# Minibinder variants against a Paenibacillus HEPN domain protein

The target was a HEPN domain-containing protein from Paenibacillus.

Target sequence: MKSMVASETDPNANPPFQKEADYSYHDTMILCTISSQEYMNLSLHFLDKNLLHVSLLLCNRALESMLNALYIKKERRRPTSNIVLDDILRMFSKHSGLNVESLIFIQTISYLSHESSLISKIQPTYLMNLIKRADALLLQIASQLELHYKTYHSVFEK

Starting binder sequence: MTKEELFIKVLRRFFLKYFNDEKLVKEIMSPKYIDEQIKLAKGFEKIMGDEAYKQLEELYDKLPN

Computed backbone of the complex, before any changes:
Amino acid sequence: MKSMVASETDPNANPPFQKEADYSYHDTMILCTISSQEYMNLSLHFLDKNLLHVSLLLCNRALESMLNALYIKKERRRPTSNIVLDDILRMFSKHSGLNVESLIFIQTISYLSHESSLISKIQPTYLMNLIKRADALLLQIASQLELHYKTYHSVFEK
Amino acid sequence: MTKEELFIKVLRRFFLKYFNDEKLVKEIMSPKYIDEQIKLAKGFEKIMGDEAYKQLEELYDKLPN
């Protein structure tokens, strides 16, 4: 019985529509960039309302969403769980337009977003500068996705 | 200076750039945070090798004291 040994190699080796599988994770990648845009719009909105902790949490979610999109682009599949530091470091070492400064910034936003007592001590103007830097980084990451049309737009450009 | 020391100095300058408040930066850079950042620095070296430290040196020189 030949099939008993090679059971896993046939049906997925030649799916009828590779483009449909590509579109499946491709759509997820696009949705991640759209979510990132929405998180940043809200981050700026809540900063304007002087809700600093919520603003920074949303900024962190925007970065995570865009990093998910970058992961999908580089790995050509959805992440099985939340992207962890090792995944981010590997993305930086693979064809990276991202540098150590960008990684430090990403980790800084993640760290501060979970430190409510420190956030209350940050002046709103300094938080605005962090959000402006995050917006610029999101534009940079989105450009590496090489999409046919622009899916992320600066929240500061009109 | 050691690679870990360089990384911590870069982080301090990075926070000073954004907050310009030495007391706040000292609170952000708690002993627990520093220990976790030393682990991150070892991850940088493992994956990026000497390129990571070259970028850290360049960043250190660019950031305000």

All structures and binding effects here were computed rather than measured, and may be mistaken.

## Helix 4 and the surface around target V100

The first variant, L59V in binder helix 4, ranked worse than the starting sequence. Both leucine and valine lay against target E101, so no lost contact explained the result. Valine is shorter and less suited to a helix, and either property may have mattered. The starting design remained the parent sequence.

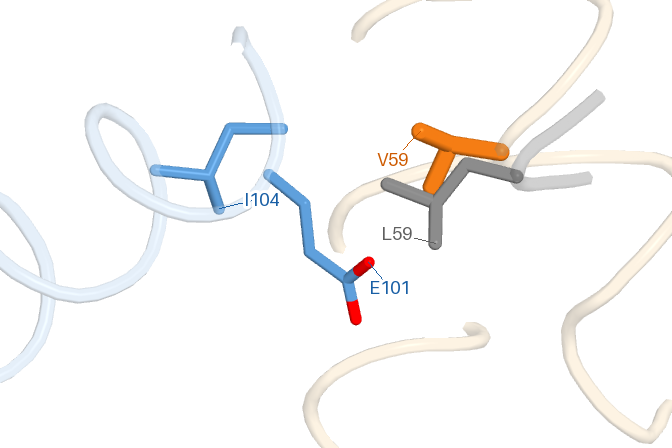
L59V near target E101 and I104, with the old side chain in gray, the new one in orange and target residues in blue. Throughout, dashed lines are the polar contacts of just the one model drawn; only those that persist from model to model count as bonds in the text.

Y33D with Q55N gave a large predicted loss and was dropped. In the parent sequence, Y33 rested against target Y111, while Q55 touched target N99 and V100 and hydrogen-bonded to the V100 backbone. The variant could not be placed reliably on the target, so its contacts were unknown. Removing the aromatic ring, shortening the amide's reach, or both could have been responsible.

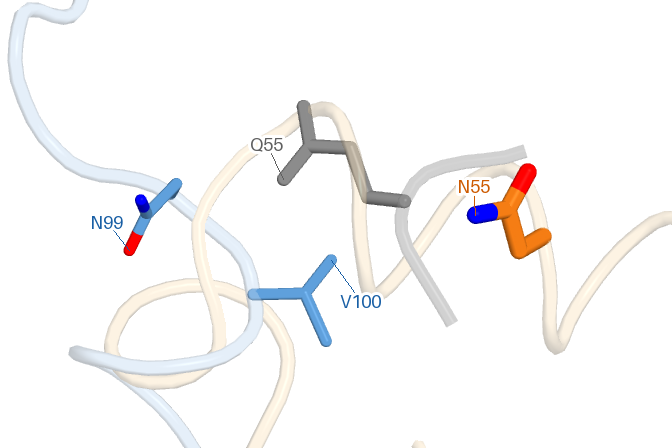
Q55N near target N99 and V100, with the variant laid onto the earlier design's pose.

Predicted affinity rose sharply with F7L and F44Y. L7 gave up the phenylalanine's contact with target I104, while Y44 kept the same hydrophobic partners, target L89, V100 and L103. Elsewhere, binder S30 and Y33 gained hydrogen bonds to target Y111 and T108, respectively, and binder I28 lost its backbone bond to Y111. This suggested that the binder had settled differently, though neither mutation could be credited alone. Both entered the parent sequence.

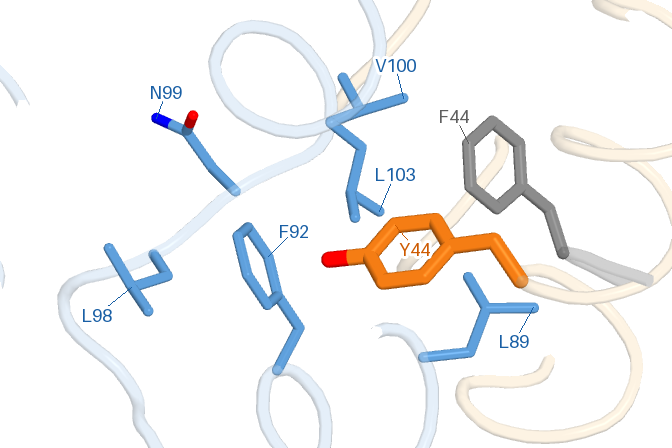
F44Y among target L89, F92, L98, N99, V100 and L103.

The combination of L11I and L56F ranked worse than this new parent sequence and was set aside. Position 11 still met target I104 and position 56 still met target V100, but binder L40 lost touch with target L89. Since both mutations preserved hydrophobic character, side-chain shape was a plausible cause.

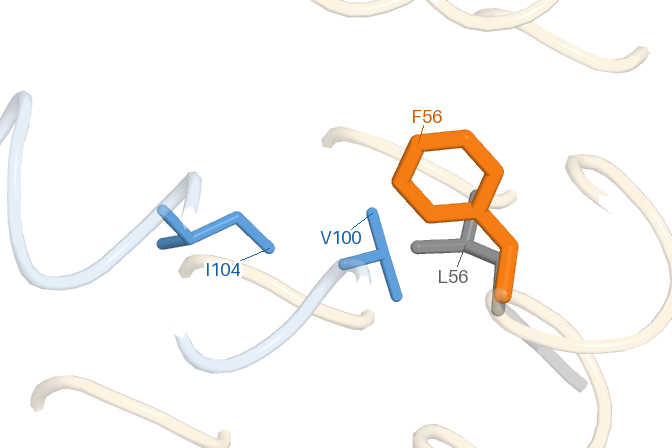
L56F beside target V100 and I104.

## Helix 3 and the loop after helix 1

L40A left predicted affinity about the same. Leucine had reached target L85, L89, L103 and Q107, whereas alanine only grazed that surface. The backbone bond from binder I28 to target Y111 returned and may have offset the missing bulk. The parent sequence kept L40.

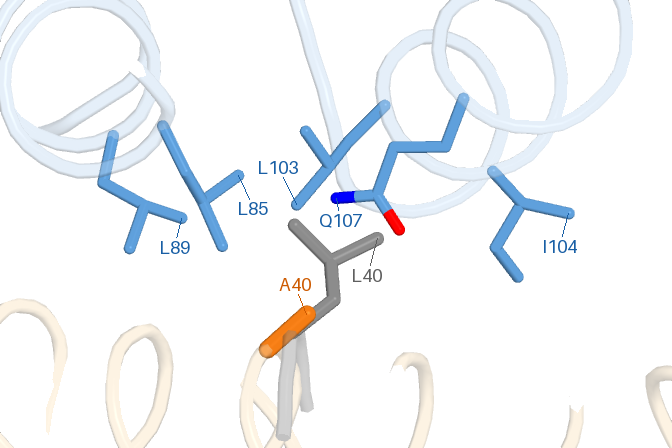
L40A facing target L85, L89, L103, I104 and Q107.

Shortening an acidic side chain with E36D made no appreciable difference to the ranking, and the mutation was not kept. Aspartate lost the glutamate's hydrogen bond to target Q107, while binder I28 gained contacts with target Y111 and L118. Either that bond contributed little or the new contacts compensated for it.

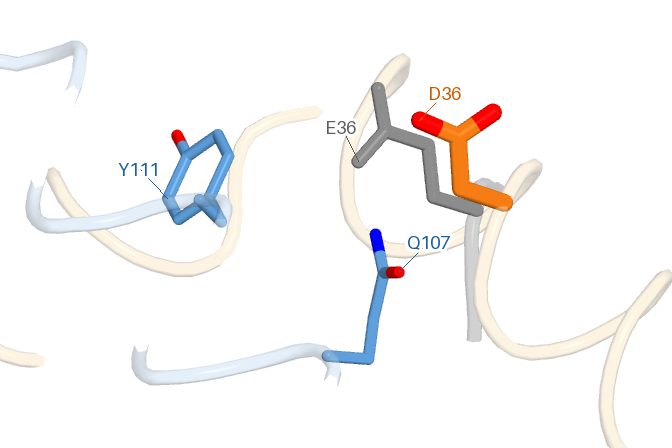
E36D near target Q107 and Y111.

In the loop after helix 1, F19L ranked level with the parent sequence. The phenylalanine ring had covered target I122, Y126 and L130, which leucine only brushed. A smaller hydrophobic residue was apparently sufficient here, although F19 was retained.

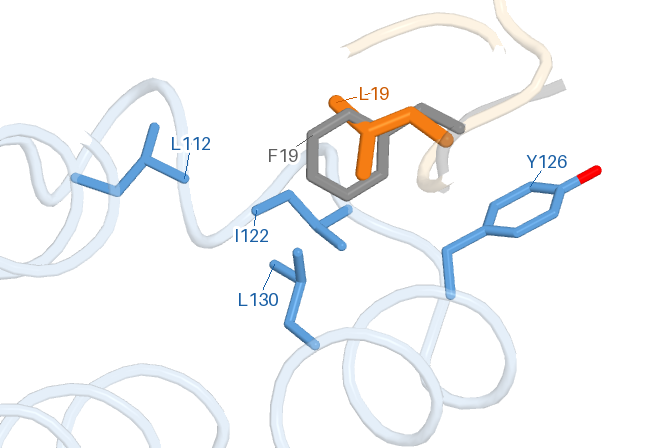
F19L with target L112, I122, Y126 and L130.

Q37S and I47A together brought neither a predicted gain nor a loss. Serine hydrogen-bonded to target Q107, which glutamine had simply leaned against, and binder Y33 also gained a bond to it. A47 kept only a trace of the isoleucine's contact with target L89 and none with target S93. Polar gains may have balanced the reduced packing. Neither mutation was carried forward.

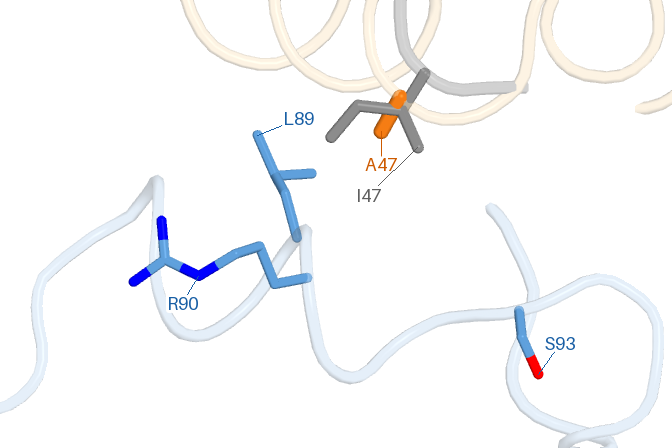
I47A opposite target L89, R90 and S93.

Predicted affinity held steady with Q37L, which was not adopted. Leucine lay against target Q107 as glutamine had, although binder L40 lost contact with target L89. Position 37 did not appear to need an amide in this background.

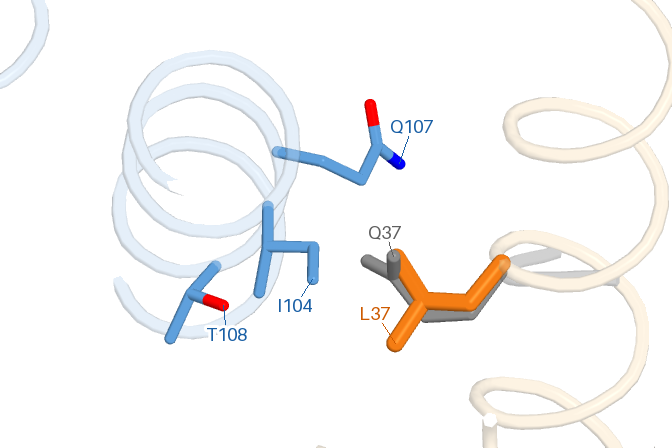
Q37L beside target I104, Q107 and T108.

## Helices 1 and 2 and the surface around target Y126

With L11A and Y18M, predicted affinity was far lower, and the parent sequence stood. Alanine no longer made steady contact with target I104. Methionine kept the tyrosine's contact with target L130 and reached target F105, but lost target N129 and R133. Both mutations reduced the bulk that helix 1 presented to the target, a likely cause that could not be apportioned between them.

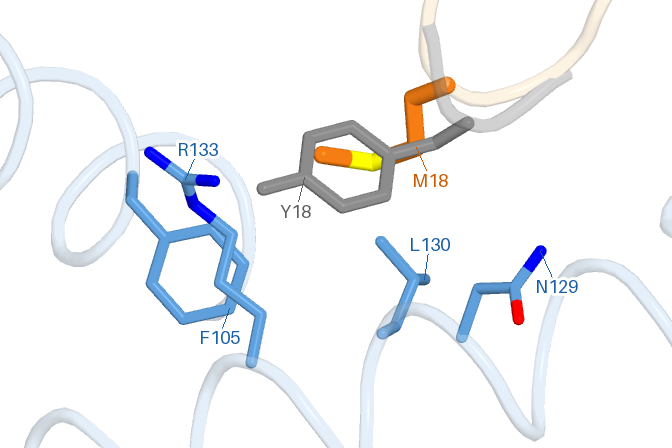
Y18M among target F105, N129, L130 and R133.

I28Y in helix 2 ranked about the same as the parent sequence and was not retained. Tyrosine preserved the contact with target L112, added target L118 and formed a backbone hydrogen bond to target Y111. There seemed to be room for a ring, but the extra contacts brought no predicted benefit.

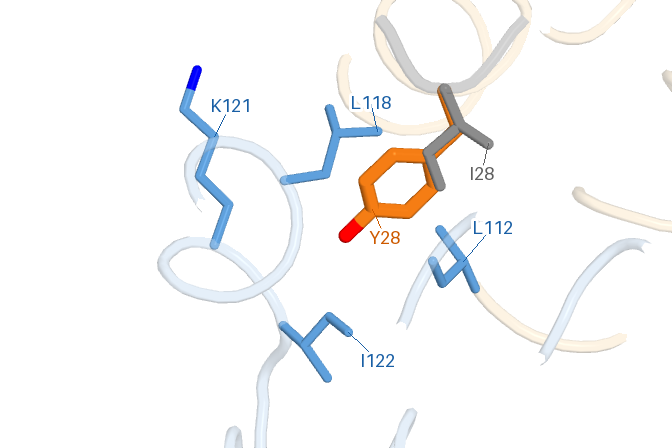
I28Y near target L112, L118, K121 and I122.

The pair N20D and Q37N was expected neither to help nor to hurt. D20 engaged target Y126 more closely than asparagine had, including a hydrogen bond from the binder backbone. The shorter N37 only skimmed target I104 and Q107. These changes may have cancelled or may each have been minor, and neither was kept.

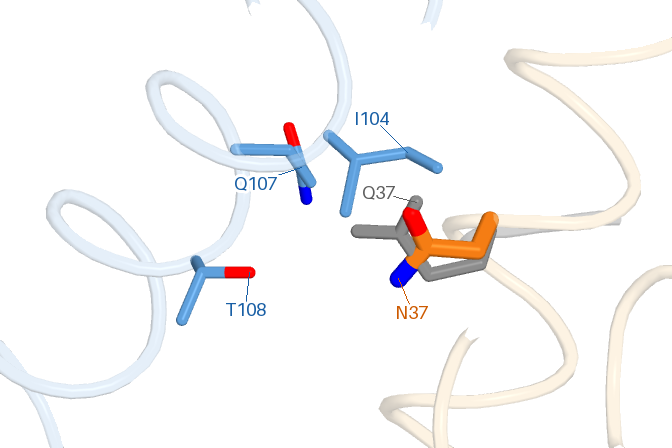
Q37N alongside target I104, Q107 and T108.

Predicted affinity fell when F14A was combined with L24Y. Alanine lost the ring's contacts with target I104 and F105. Y24 extended beyond the leucine's partner, target I122, to target L118, K121 and Y126, and hydrogen-bonded to the L118 backbone. The loss on helix 1 may have outweighed these additions, but tyrosine could also have crowded binder F19, which lost its own contact with I122. The variant was dropped.

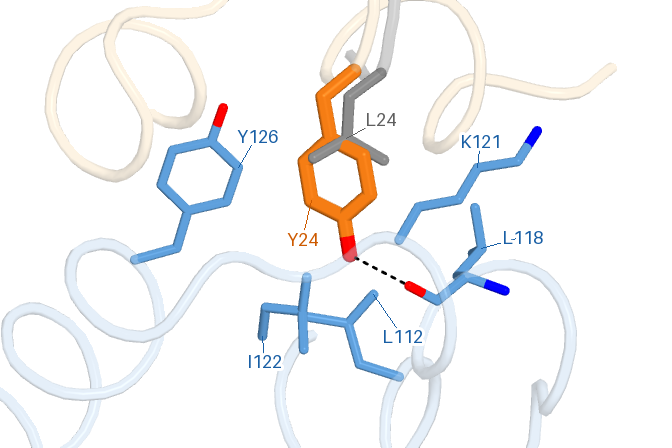
L24Y with target L112, L118, K121, I122 and Y126.

## The target stretch from N99 to E115

N20M with Q55Y ranked far worse and was discarded. Methionine, like the asparagine before it, hardly met target Y126. The contacts changed more at position 55, where tyrosine lost target N99 and the hydrogen bond to the target V100 backbone. This pointed toward a need for glutamine, consistent with the earlier variant containing Q55N, although neither variant isolated that position.

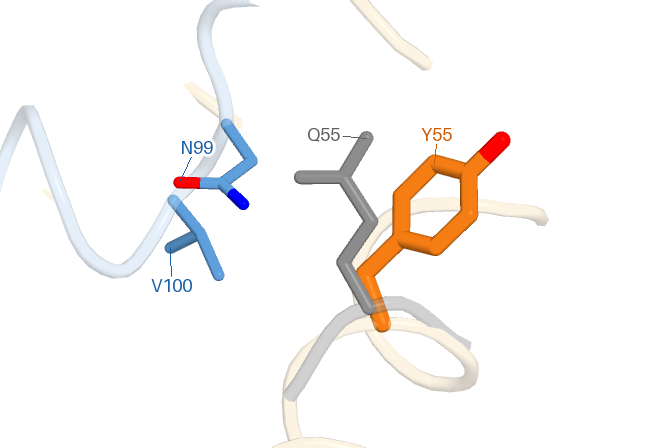
Q55Y next to target N99 and V100.

A large predicted loss followed L11K and Y33M, leaving the parent sequence unchanged. Lysine still touched target I104 and added a hydrogen bond to target Q107, but it brought a charge to a hydrophobic contact. Methionine stayed against target Y111 but had no hydroxyl to keep the tyrosine's bond to target T108. Binder L40 also lost target L89 and L103. Either mutation could have been costly.

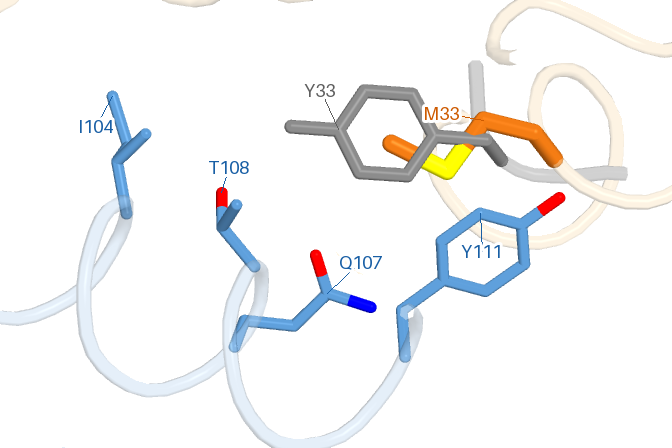
Y33M near target I104, Q107, T108 and Y111.

K32F and K62R produced no clear change in predicted affinity and were not taken forward. Phenylalanine remained against target Y111 but gave up the lysine's salt bridge to target E115, suggesting that this bridge was dispensable. Arginine preserved the positive charge at position 62 and its pairing with target E101.

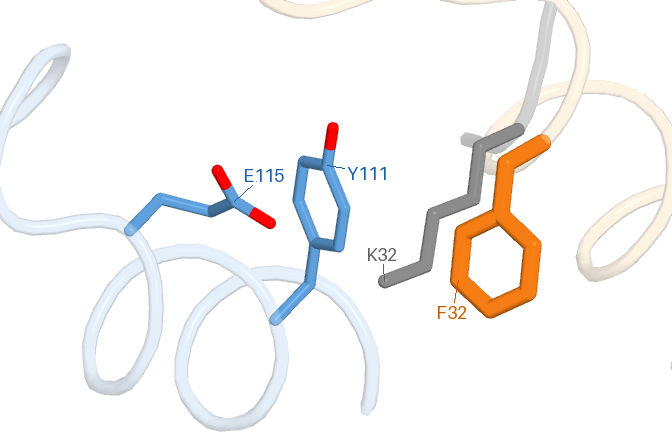
K32F beside target Y111 and E115.

On its own, L56F ranked alongside the parent sequence, which kept leucine. Either side chain contacted target V100. This implicated L11I, alone or in combination, in the earlier predicted loss of L11I with L56F. Binder L40 lost target L89 in both variants, so that contact was unlikely to explain the difference.

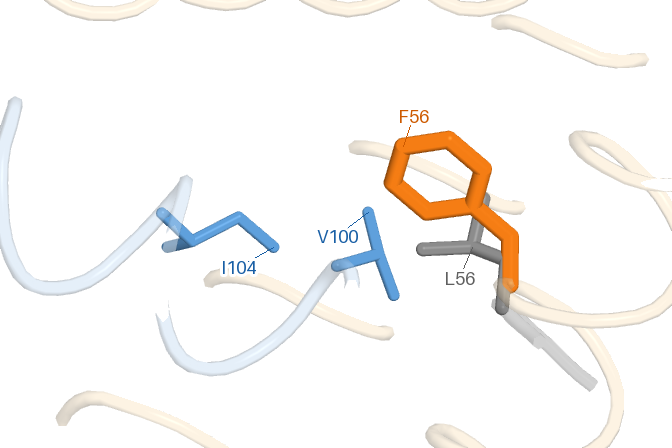
The single mutation L56F with target V100 and I104.

F15L in helix 1 gave a predicted gain. Leucine made only a faint contact with target T108, where phenylalanine had rested. Meanwhile, binder Y33 gained packing against T108, and binder Q37 met target I104 and hydrogen-bonded to its backbone. The smaller side chain may have allowed helix 3 to sit more closely against the target. F15L joined the parent sequence.

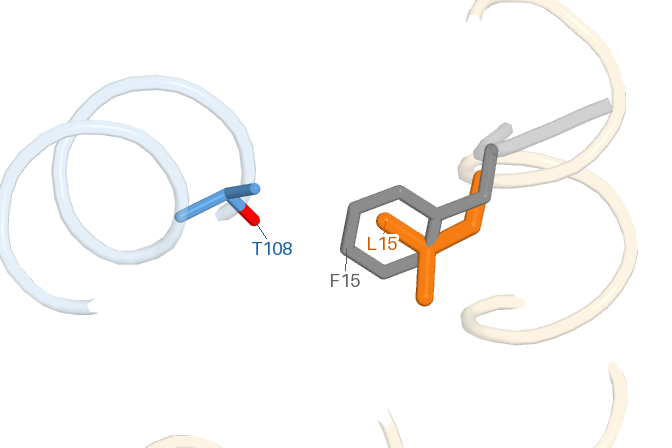
F15L next to target T108.

L7F with Y44M ranked about the same as the updated parent sequence and was not adopted. F7 restored a fuller contact with target I104. Methionine kept target V100 and L103 but lost target L89, and binder M48 gained V100. The pairing of L7 and Y44 therefore seemed replaceable in this background, and the source of its earlier large predicted gain remained unresolved.

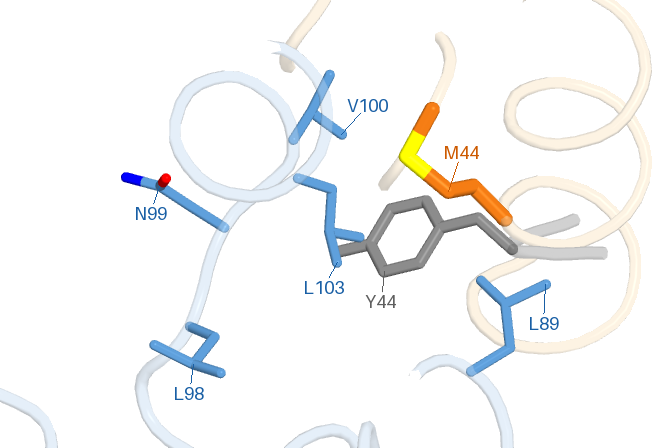
Y44M among target L89, L98, N99, V100 and L103.

## The whole interface

The best design carried F7L, F15L and F44Y. It ranked far better than the starting sequence, and its interface was predicted with confidence.

Final binder sequence: MTKEELLIKVLRRFLLKYFNDEKLVKEIMSPKYIDEQIKLAKGYEKIMGDEAYKQLEELYDKLPN

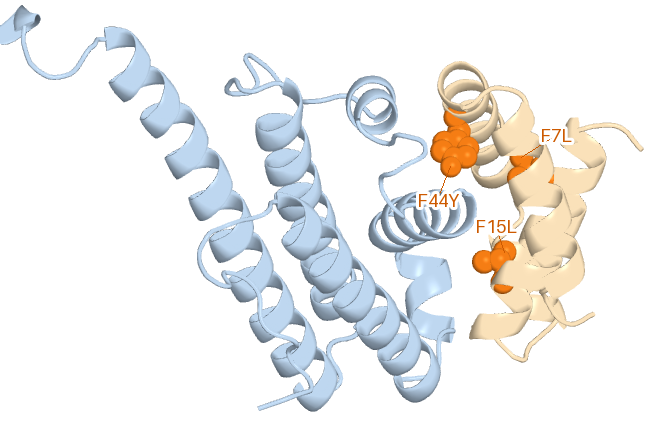
The final complex, with the target in pale blue, the binder in pale orange and the side chains that differ from the start as orange spheres.

The predictions favored hydrophobic coverage of target I104, F105 and L130 by binder helix 1: leucine at position 11 and aromatic rings at 14 and 18. They also favored glutamine at 55, bonded to the target V100 backbone, and tyrosine at 33, lying against target Y111 and bonded to target T108. Every variant that altered one of these five binder positions ranked worse, though each carried a second mutation, so their individual roles remained inferences.

The clearest single preference was for leucine over phenylalanine at binder position 15, beside target T108. At position 44, facing target L89, V100 and L103, the predictions favored tyrosine together with L7, and methionine together with F7 did about as well. At position 59, against target E101, they preferred leucine to valine.

Binder positions 19, 28, 32, 36, 37, 40, 47, 56 and 62 each tolerated at least one substitution, although 62 was only tested with its positive charge intact. Added contacts alone did not reliably raise predicted affinity. The predictions argued against shrinking, reshaping or charging L11, removing the rings at 14, 18 or 33, and replacing Q55 with a shorter or bulkier side chain.